User: The starting design is an antibody Fv: VH: QVQLQQPGAELVKPGASVKLSCKASGYTFTYNFMNWVKQRPGQGLEWIGNVFVGFGIINYNEKFKNKATLTVDTSSSTAYMQLSSLTSDDSAFYYCVRIGALNSVYWGQGTLVTVSA VL: EIVMTQAAPSVPVTPGESVSISCRSSKSYVDEDAVNHVNWFLQRPGQSPQLLIYRLSNRASGVPDRFSGSGSETAFTLRTSRVEAEDVGVYYCMQLDESSVTFGSGTKLELK

Its target is holo-[acyl-carrier-protein] synthase from Clostridia: MIIGVGVDTVEISRIEQSIQIEHFIHSVFTEGEIKNEHGNRAEYYATRFACKEAVFKALNRKLDFRTIETLNHEDGSPYVVNRYDVKNILISITTEAGLATAFCVIEN

Predicted structure:
């Protein structure tokens, strides 16, 4: 049963400027996400930021950003490390026209 | 050149609240942390928390989570810290501190808060 | 969370002496370049703190080259090679961790 949905869009340029502040990276992203960095740096972090916001909206709870960890399966698809008492946390991400968008569905 | 302007002093009564200001100039306010630091007379430095201004991301020292509330007004390039339920333990200097890229660090002159009956 | 320890609360010195001030952290924390994110500040009497060293070993602008920072993992040192009267004050180390900033307890440098 779907118990929550969330969507978030962030401008990649805002993330690009923010990641110049190294403490921003470490205050928002987990060590696992930092080690998982790939592709365009600004796009990578923008998608993960949008994921965290989408998850917060789907949970309807404001949490510490680093409590949400998003990684990739071997096939390259993104996933959230499920540390919540729910059955599934599903995400999808995309970038277009300077924006990163993430969508989250929570099933119980 | 970076400047952080703080009022010199605030005199407040126990149980009241006070809102301290820190007006920033000389850098891009939006993409930086603004930190707040407490120093009681003759004692060391305690970090209270910070705000990453552009996204309103707030981090608190757990010790201060129920004492301090951090906000920003980007239109005036001003950071604020509200201290609630004041007691004599809250009498201290309070600094705003900008920590930017490559750890470029600038301190305000501090506001002396005196809590007196 | 990181705890920063400065074991010496004060160090008496004679002008012209070389001195080292130590700082230890409870946990190693490095930035994306594998560099400890440790800063050193001097607070002179009646003044706000002044940045001396950032990112372990880099001198801040306007800081005399007699000051240097070093260390690795959890042990950090600030050195000054010829103490002058203007160097009197309290020295603090600071380290960032993921979501917080931690200061050491301070080491007061005093003229004998």
């Amino acid at each position: 049963m779907i118990i929550g949905v969330g969507v978030d869009t962030v401008e990649i340029s805002r993330i690009e400027q923010s990641i110049q502040i190294e403490h921003f990276i470490h205050s928002v992203f987990t060590e696992g996400e930092i080690k998982n960095e790939h592709g365009n740096r600004a796009e990578y972090y923008a998608t993960r930021f949008a994921c965290k916001e989408a998850v917060f909206k789907a949970l309807n709870r404001k949490l510490d950003f680093r409590t949400i960890e998003t990684l990739n399966h071997e096939d390259g698809s993104p996933y959230v490390v499920n540390r919540y008492d729910v059955k599934n946390i599903l995400i999808s991400i995309t970038t277009e026209a300077g924006l990163a968008t993430a969508f989250c569905v929570i099933e119980n | 050149q970076v400047q952080l302007q703080q009022p010199g002093a605030e005199l407040v009564k126990p149980g009241a609240s006070v809102k301290l200001s820190c007006k920033a100039s000389g850098y891009t306010f939006t993409y930086n942390f603004m930190n707040w630091v407490k120093q009681r007379p003759g004692q060391g430095l305690e970090w209270i928390g910070n705000v990453f201004v552009g996204f309103g991301i707030i981090n608190y020292n757990e010790k201060f989570k129920n004492k301090a509330t951090l906000t920003v007004d980007t239109s005036s390039s001003t950071a604020y810290m509200q201290l609630s339920s004041l007691t004599s333990d809250d009498s201290a200097f309070y600094y705003c501190v900008r920590i930017g890229a490559l750890n470029s660090v600038y301190w305000g002159q501090g506001t002396l808060v005196t809590v007196s009956a | 969370e990181i705890v920063m320890t400065q074991a010496a609360p004060s160090v008496p010195v004679t002008p012209g002496e070389s001195v080292s001030i130590s700082c230890r952290s409870s946990k190693s924390y490095v930035d994306e370049d594998a560099v400890n994110h440790v800063n050193w500040f001097l607070q002179r009497p009646g003044q706000s703190p002044q940045l001396l060293i950032y990112r372990l070993s880099n001198r801040a602008s306007g800081v005399p080259d007699r000051f240097s920072g070093s260390g690795s993992e959890t042990a950090f040192t600030l050195r000054t090679s010829r103490v002058e009267a203007e160097d009197v004050g309290v020295y603090y180390c600071m380290q960032l961790d993921e979501s917080s900033v931690t200061f050491g307890s301070g080491t007061k440098l005093e003229l004998k």

How does it sit?

Model: All structures and outcomes here are computed predictions, not laboratory measurements. H: and L: mark the heavy and light chains, each numbered sequentially; unprefixed residues are the target's. H:Tyr31, H:Phe33, H:Phe52 and H:Phe55 cover a largely helical surface from Arg14 to Phe24, while the light chain meets His23, His26, Ser27 and Arg66.

User: H:Phe55 rests against Val10, Arg14, Ile15, Phe24 and Phe49. Is binding lower or higher after mutating H:phenylalanine 55 to glutamate?

Model: Predicted lower, so the start remains the working design. The pose changes, with the glutamate forming a salt bridge to Arg83 near Glu69. The original, mostly hydrophobic pocket probably cannot accommodate a charge.

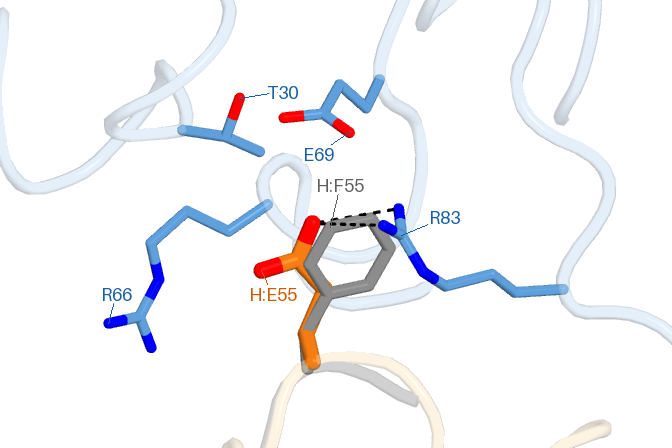
H:phenylalanine 55 to glutamate near Glu69 and Arg83, with the old binder laid onto the new pose (old side chain gray, new orange, target blue). These views use one predicted model apiece and draw its polar contacts as dashes; the text follows the consensus of the predictions, so the two can differ.

User: H:Phe52 touches Ser18, Ile21 and Phe24; L:Glu32 pairs with Arg41 near Glu22. Do H:phenylalanine 52 to tryptophan and L:glutamate 32 to alanine make a better binder?

Model: No, predicted far worse. No reliable pose emerges. Tryptophan may be too bulky, or the salt bridge may matter; this round cannot separate them.

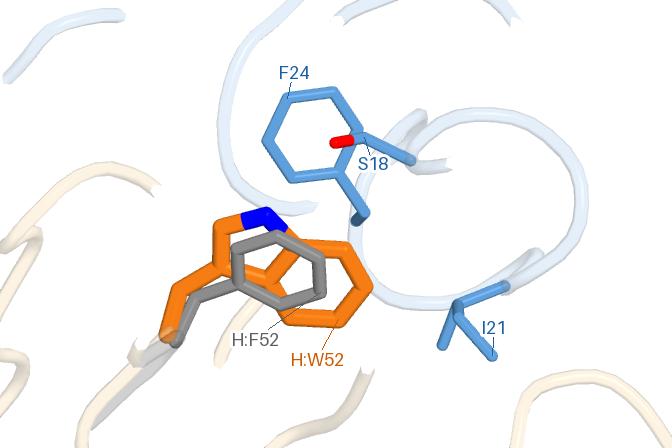
H:phenylalanine 52 to tryptophan, overlaid on the earlier pose beside Ser18, Ile21 and Phe24.

User: Would H:phenylalanine 52 to leucine, alone at that same site, help or hurt?

Model: Hurt badly, the prediction says. Again the antibody cannot be placed with confidence. Leucine is hydrophobic too, so the flat ring itself seems important.

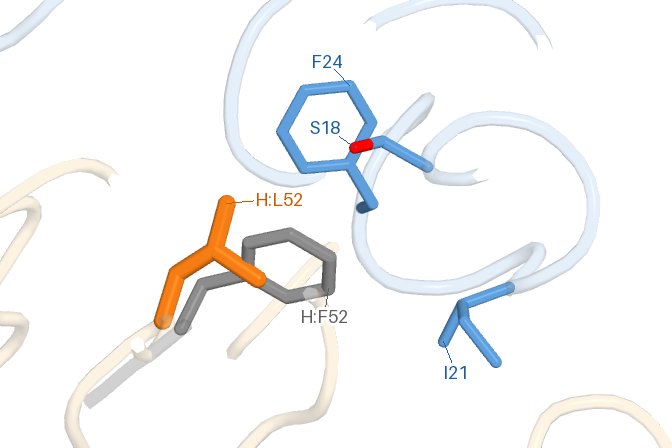
H:phenylalanine 52 to leucine, overlaid on the earlier pose beside Ser18, Ile21 and Phe24.

User: L:Asp97 makes a backbone hydrogen bond to His23. Does L:aspartate 97 to tyrosine strengthen or weaken the complex?

Model: It strengthens the modelled complex and joins the working design. The tyrosine has no lasting target contact. L:His37 now meets Glu22, and L:Ser99 trades its Arg66 hydrogen bond for contact with Ser27. These shifts do not clearly explain the gain.

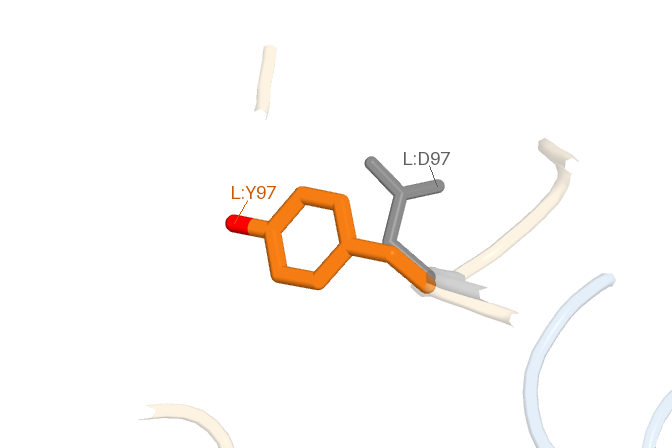
L:aspartate 97 to tyrosine, with no target residue close enough to draw.

User: H:Tyr31 touches Gln17 and hydrogen-bonds to Arg14; H:Phe33 lies against Ile21, His23 and Phe24. Do H:tyrosine 31 to glycine and H:phenylalanine 33 to valine leave binding unchanged?

Model: No, predicted binding drops sharply. Glycine makes only a backbone hydrogen bond to Ser18, valine reaches only Ile21, and neighbouring rings shift their contacts. Losing two rings probably strips away packing, though each one's share is unknown.

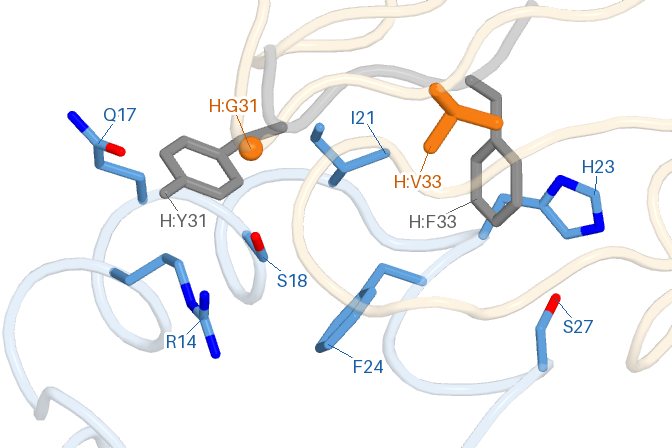
H:tyrosine 31 to glycine and H:phenylalanine 33 to valine, with Arg14, Gln17, Ile21, His23 and Phe24.

User: L:Asp31 sits near the similarly charged Glu22. Does L:aspartate 31 to tyrosine cost us anything?

Model: No, it gains predicted binding and is kept. The ring lies against Glu22 and His26, and L:Glu32 gains a hydrogen bond to His26, while L:His37 leaves Glu22. Replacing repulsion with packing is the likely benefit.

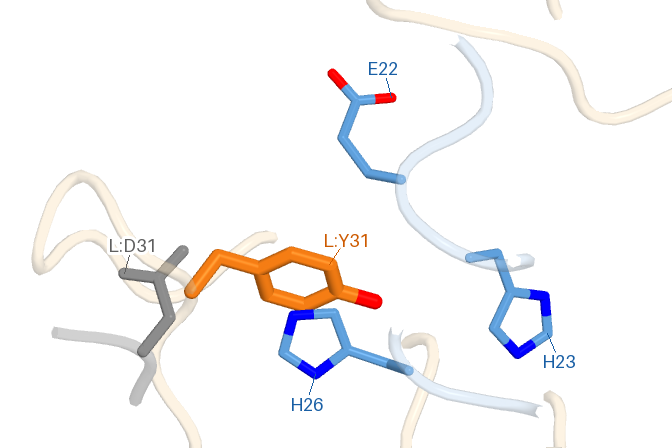
L:aspartate 31 to tyrosine beside Glu22, His23 and His26.

User: H:Gly54 hydrogen-bonds through its backbone to Arg14; H:Ala101 grazes Gln20, Ile21 and Glu22. Is binding lower or higher after H:glycine 54 to glutamate and H:alanine 101 to lysine?

Model: Predicted higher, and both carry forward. Glutamate keeps the backbone bond and adds a salt bridge to Arg14, while lysine only brushes Gln20 and Ile21. The bridge could contribute, but neither mutation is tested alone.

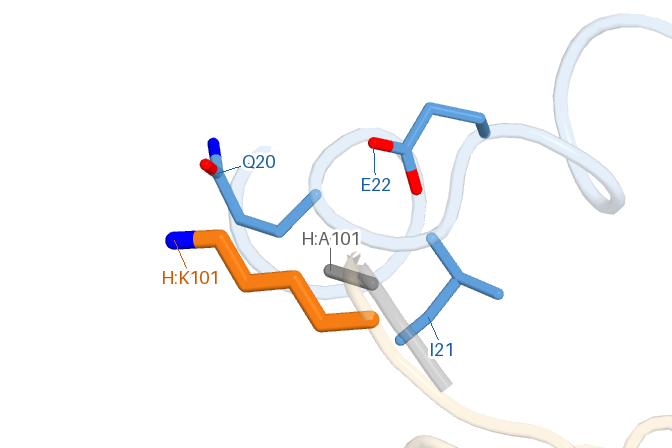
H:alanine 101 to lysine beside Gln20, Ile21 and Glu22.

User: Back against Glu22 and His26, does L:tyrosine 31 to phenylalanine make a better binder?

Model: No, predicted comparable, so tyrosine stays. Phenylalanine keeps both contacts, suggesting the hydroxyl is dispensable.

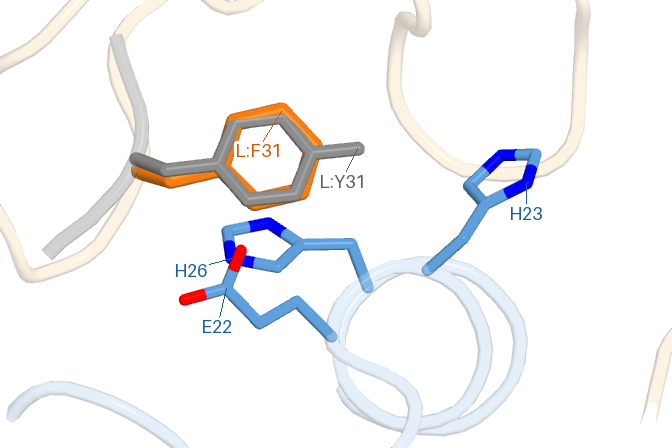
L:tyrosine 31 to phenylalanine beside Glu22, His23 and His26.

User: Would L:tyrosine 31 to tryptophan there, plus H:glutamate 54 to serine at the Arg14 bridge, help or hurt?

Model: Neither, really, by prediction, so the working design stands. Tryptophan adds contact with His23, and serine replaces the bridge with a hydrogen bond. Both sites may be tolerant, or the effects may cancel.

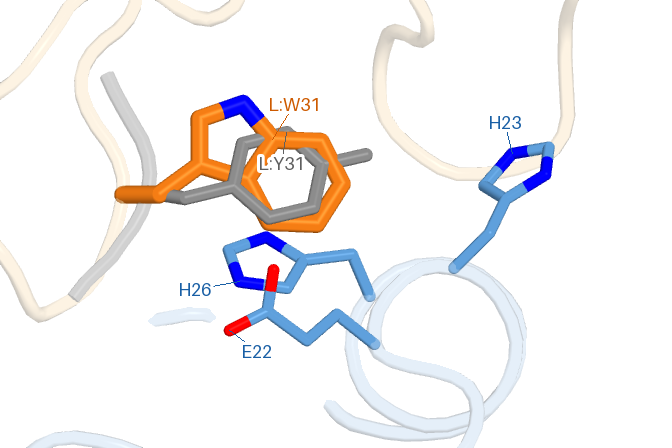
L:tyrosine 31 to tryptophan beside Glu22, His23 and His26.

User: H:Phe52 still touches Ser18, Ile21 and Phe24. Does H:phenylalanine 52 to asparagine strengthen or weaken the complex?

Model: It weakens the predicted complex. Only the Phe24 contact survives; a small polar side chain apparently cannot cover this patch.

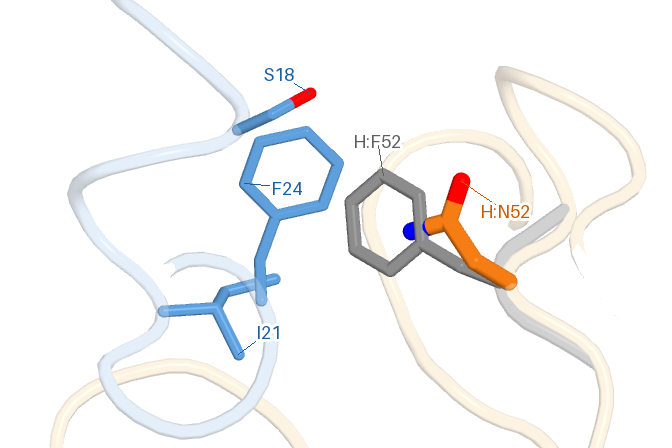
H:phenylalanine 52 to asparagine beside Ser18, Ile21 and Phe24.

User: H:Tyr31 now rests on Arg14, Gln17 and Ser18. Does H:tyrosine 31 to phenylalanine leave binding unchanged?

Model: Yes, essentially unchanged as computed, and tyrosine is retained. All three contacts persist, so the ring probably does the work.

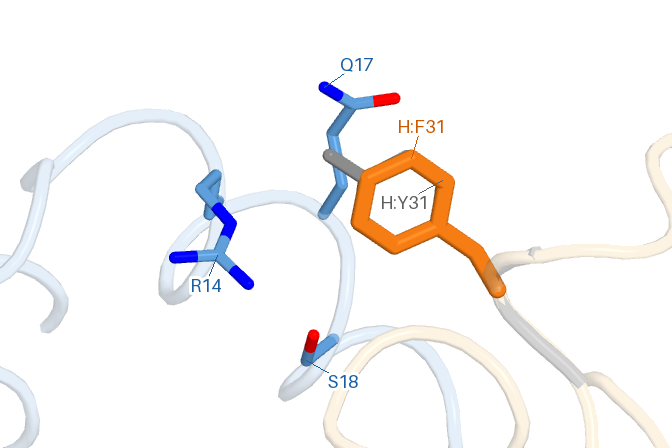
H:tyrosine 31 to phenylalanine beside Arg14, Gln17 and Ser18.

User: H:Phe55 occupies its pocket by Val10 and Phe49, and L:Ser100 skims His23. Do H:phenylalanine 55 to tryptophan and L:serine 100 to threonine cost anything?

Model: No cost; predicted binding holds, though neither is adopted. Tryptophan keeps the pocket contacts and hydrogen-bonds to Ser18, H:Glu54 loses its backbone bond to Arg14, and threonine stays peripheral. The pocket seems to accept a larger ring.

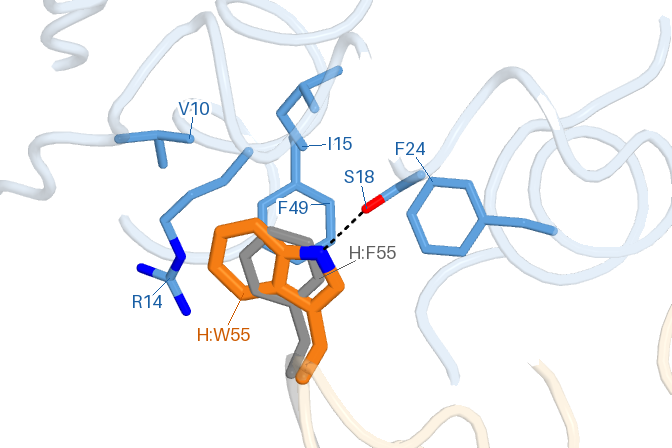
H:phenylalanine 55 to tryptophan among Val10, Arg14, Ile15, Ser18, Phe24 and Phe49.

User: H:Gly56 has no consistent target contact. Is binding lower or higher after H:glycine 56 to aspartate?

Model: Neither; the prediction is essentially the same, and glycine stays. Aspartate finds no partner either, which probably explains the indifference.

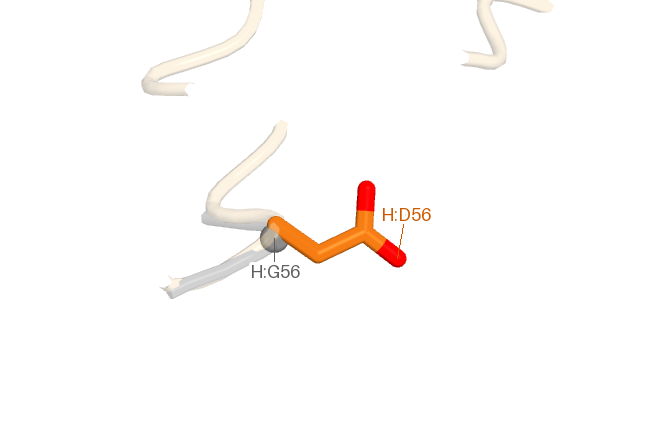
H:glycine 56 to aspartate, with no target residue near enough to show.

User: Returning to the rings over Arg14 and Ile21, do H:tyrosine 31 to phenylalanine and H:phenylalanine 52 to tyrosine make a better binder?

Model: No, predicted comparable, so neither is kept. H:Phe31 holds Arg14 and Gln17 but loses Ser18. H:Tyr52 retains Ser18, Ile21 and Phe24, adding a hydrogen bond to Ser18. Preserving both ring shapes likely preserves the fit.

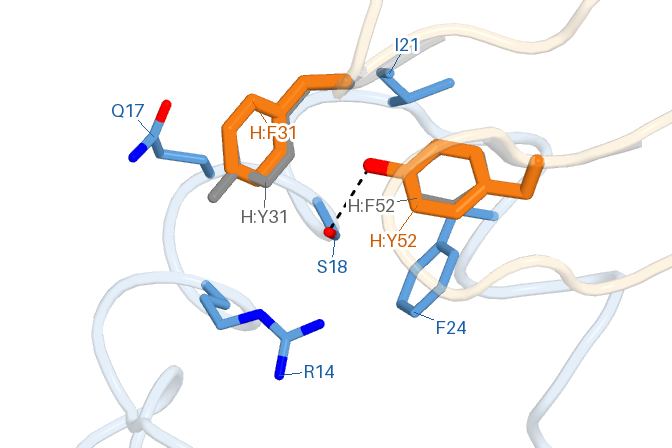
H:tyrosine 31 to phenylalanine and H:phenylalanine 52 to tyrosine, with Arg14, Gln17, Ser18, Ile21 and Phe24.

User: H:Tyr31 covers Arg14, Gln17 and Ser18; L:Tyr29 hydrogen-bonds to His26. Would H:tyrosine 31 to aspartate with L:tyrosine 29 to leucine help or hurt?

Model: It is expected to hurt. Aspartate only grazes Gln17 and Ile21, and leucine has no stable contact. Either loss could be responsible, despite new contacts elsewhere.

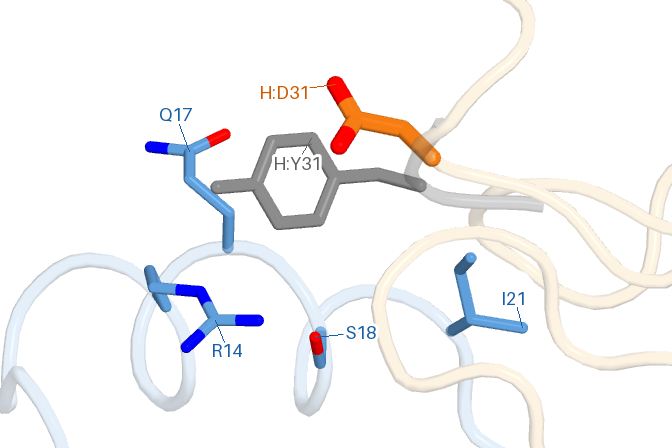
H:tyrosine 31 to aspartate beside Arg14, Gln17, Ser18 and Ile21.

User: At that same His26 bond, does L:tyrosine 29 to arginine strengthen or weaken the complex?

Model: It does neither in the prediction, so tyrosine remains. Arginine leans on His26 and forms a salt bridge with the target's Glu31, plausibly offsetting the lost hydrogen bond.

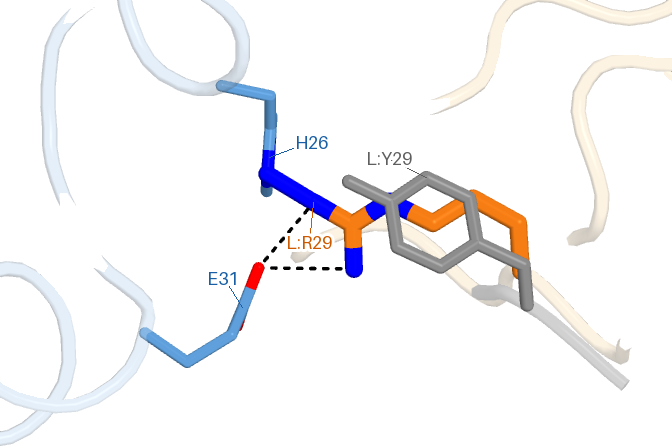
L:tyrosine 29 to arginine beside the target's His26 and Glu31.

User: Which design comes out best?

Model: The one carrying L:Tyr97, L:Tyr31, H:Glu54 and H:Lys101: VH: QVQLQQPGAELVKPGASVKLSCKASGYTFTYNFMNWVKQRPGQGLEWIGNVFVEFGIINYNEKFKNKATLTVDTSSSTAYMQLSSLTSDDSAFYYCVRIGKLNSVYWGQGTLVTVSA VL: EIVMTQAAPSVPVTPGESVSISCRSSKSYVYEDAVNHVNWFLQRPGQSPQLLIYRLSNRASGVPDRFSGSGSETAFTLRTSRVEAEDVGVYYCMQLYESSVTFGSGTKLELK

It is predicted to bind far better than the start, with a confidently modelled interface.

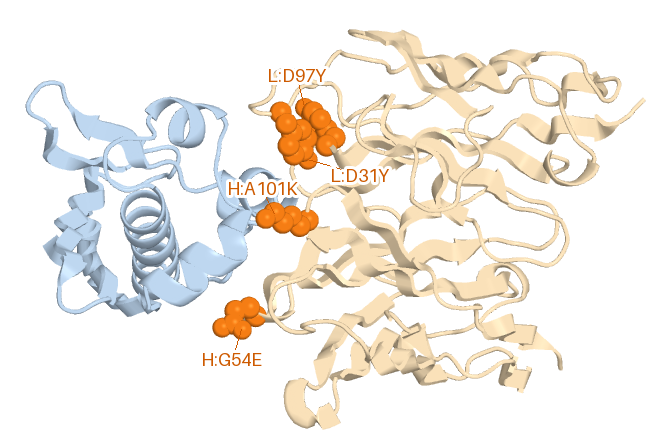
The whole final complex, target pale blue and binder pale orange, with side chains that differ from the start as orange spheres.

User: What does this target want from a binder?

Model: The predictions favor an aromatic heavy-chain core over Ile15, Ile21, Phe24 and Phe49: phenylalanine or tyrosine at H:52, and phenylalanine or tryptophan at H:55. Rings at H:31 and H:33 also look worth keeping, although their removal is only tested in paired mutations.

Around that core, they favor an aromatic residue over aspartate at L:31, beside Glu22. Glutamate or serine at H:54 can engage Arg14, and tyrosine or arginine at L:29 can reach His26. L:Tyr97 improves predicted binding for reasons the contacts leave unclear.

They argue against glutamate in the H:55 pocket and smaller, nonaromatic residues at H:52, where tryptophan is also suspect. Once a ring fits, an extra hydrogen bond need not bring a predicted gain.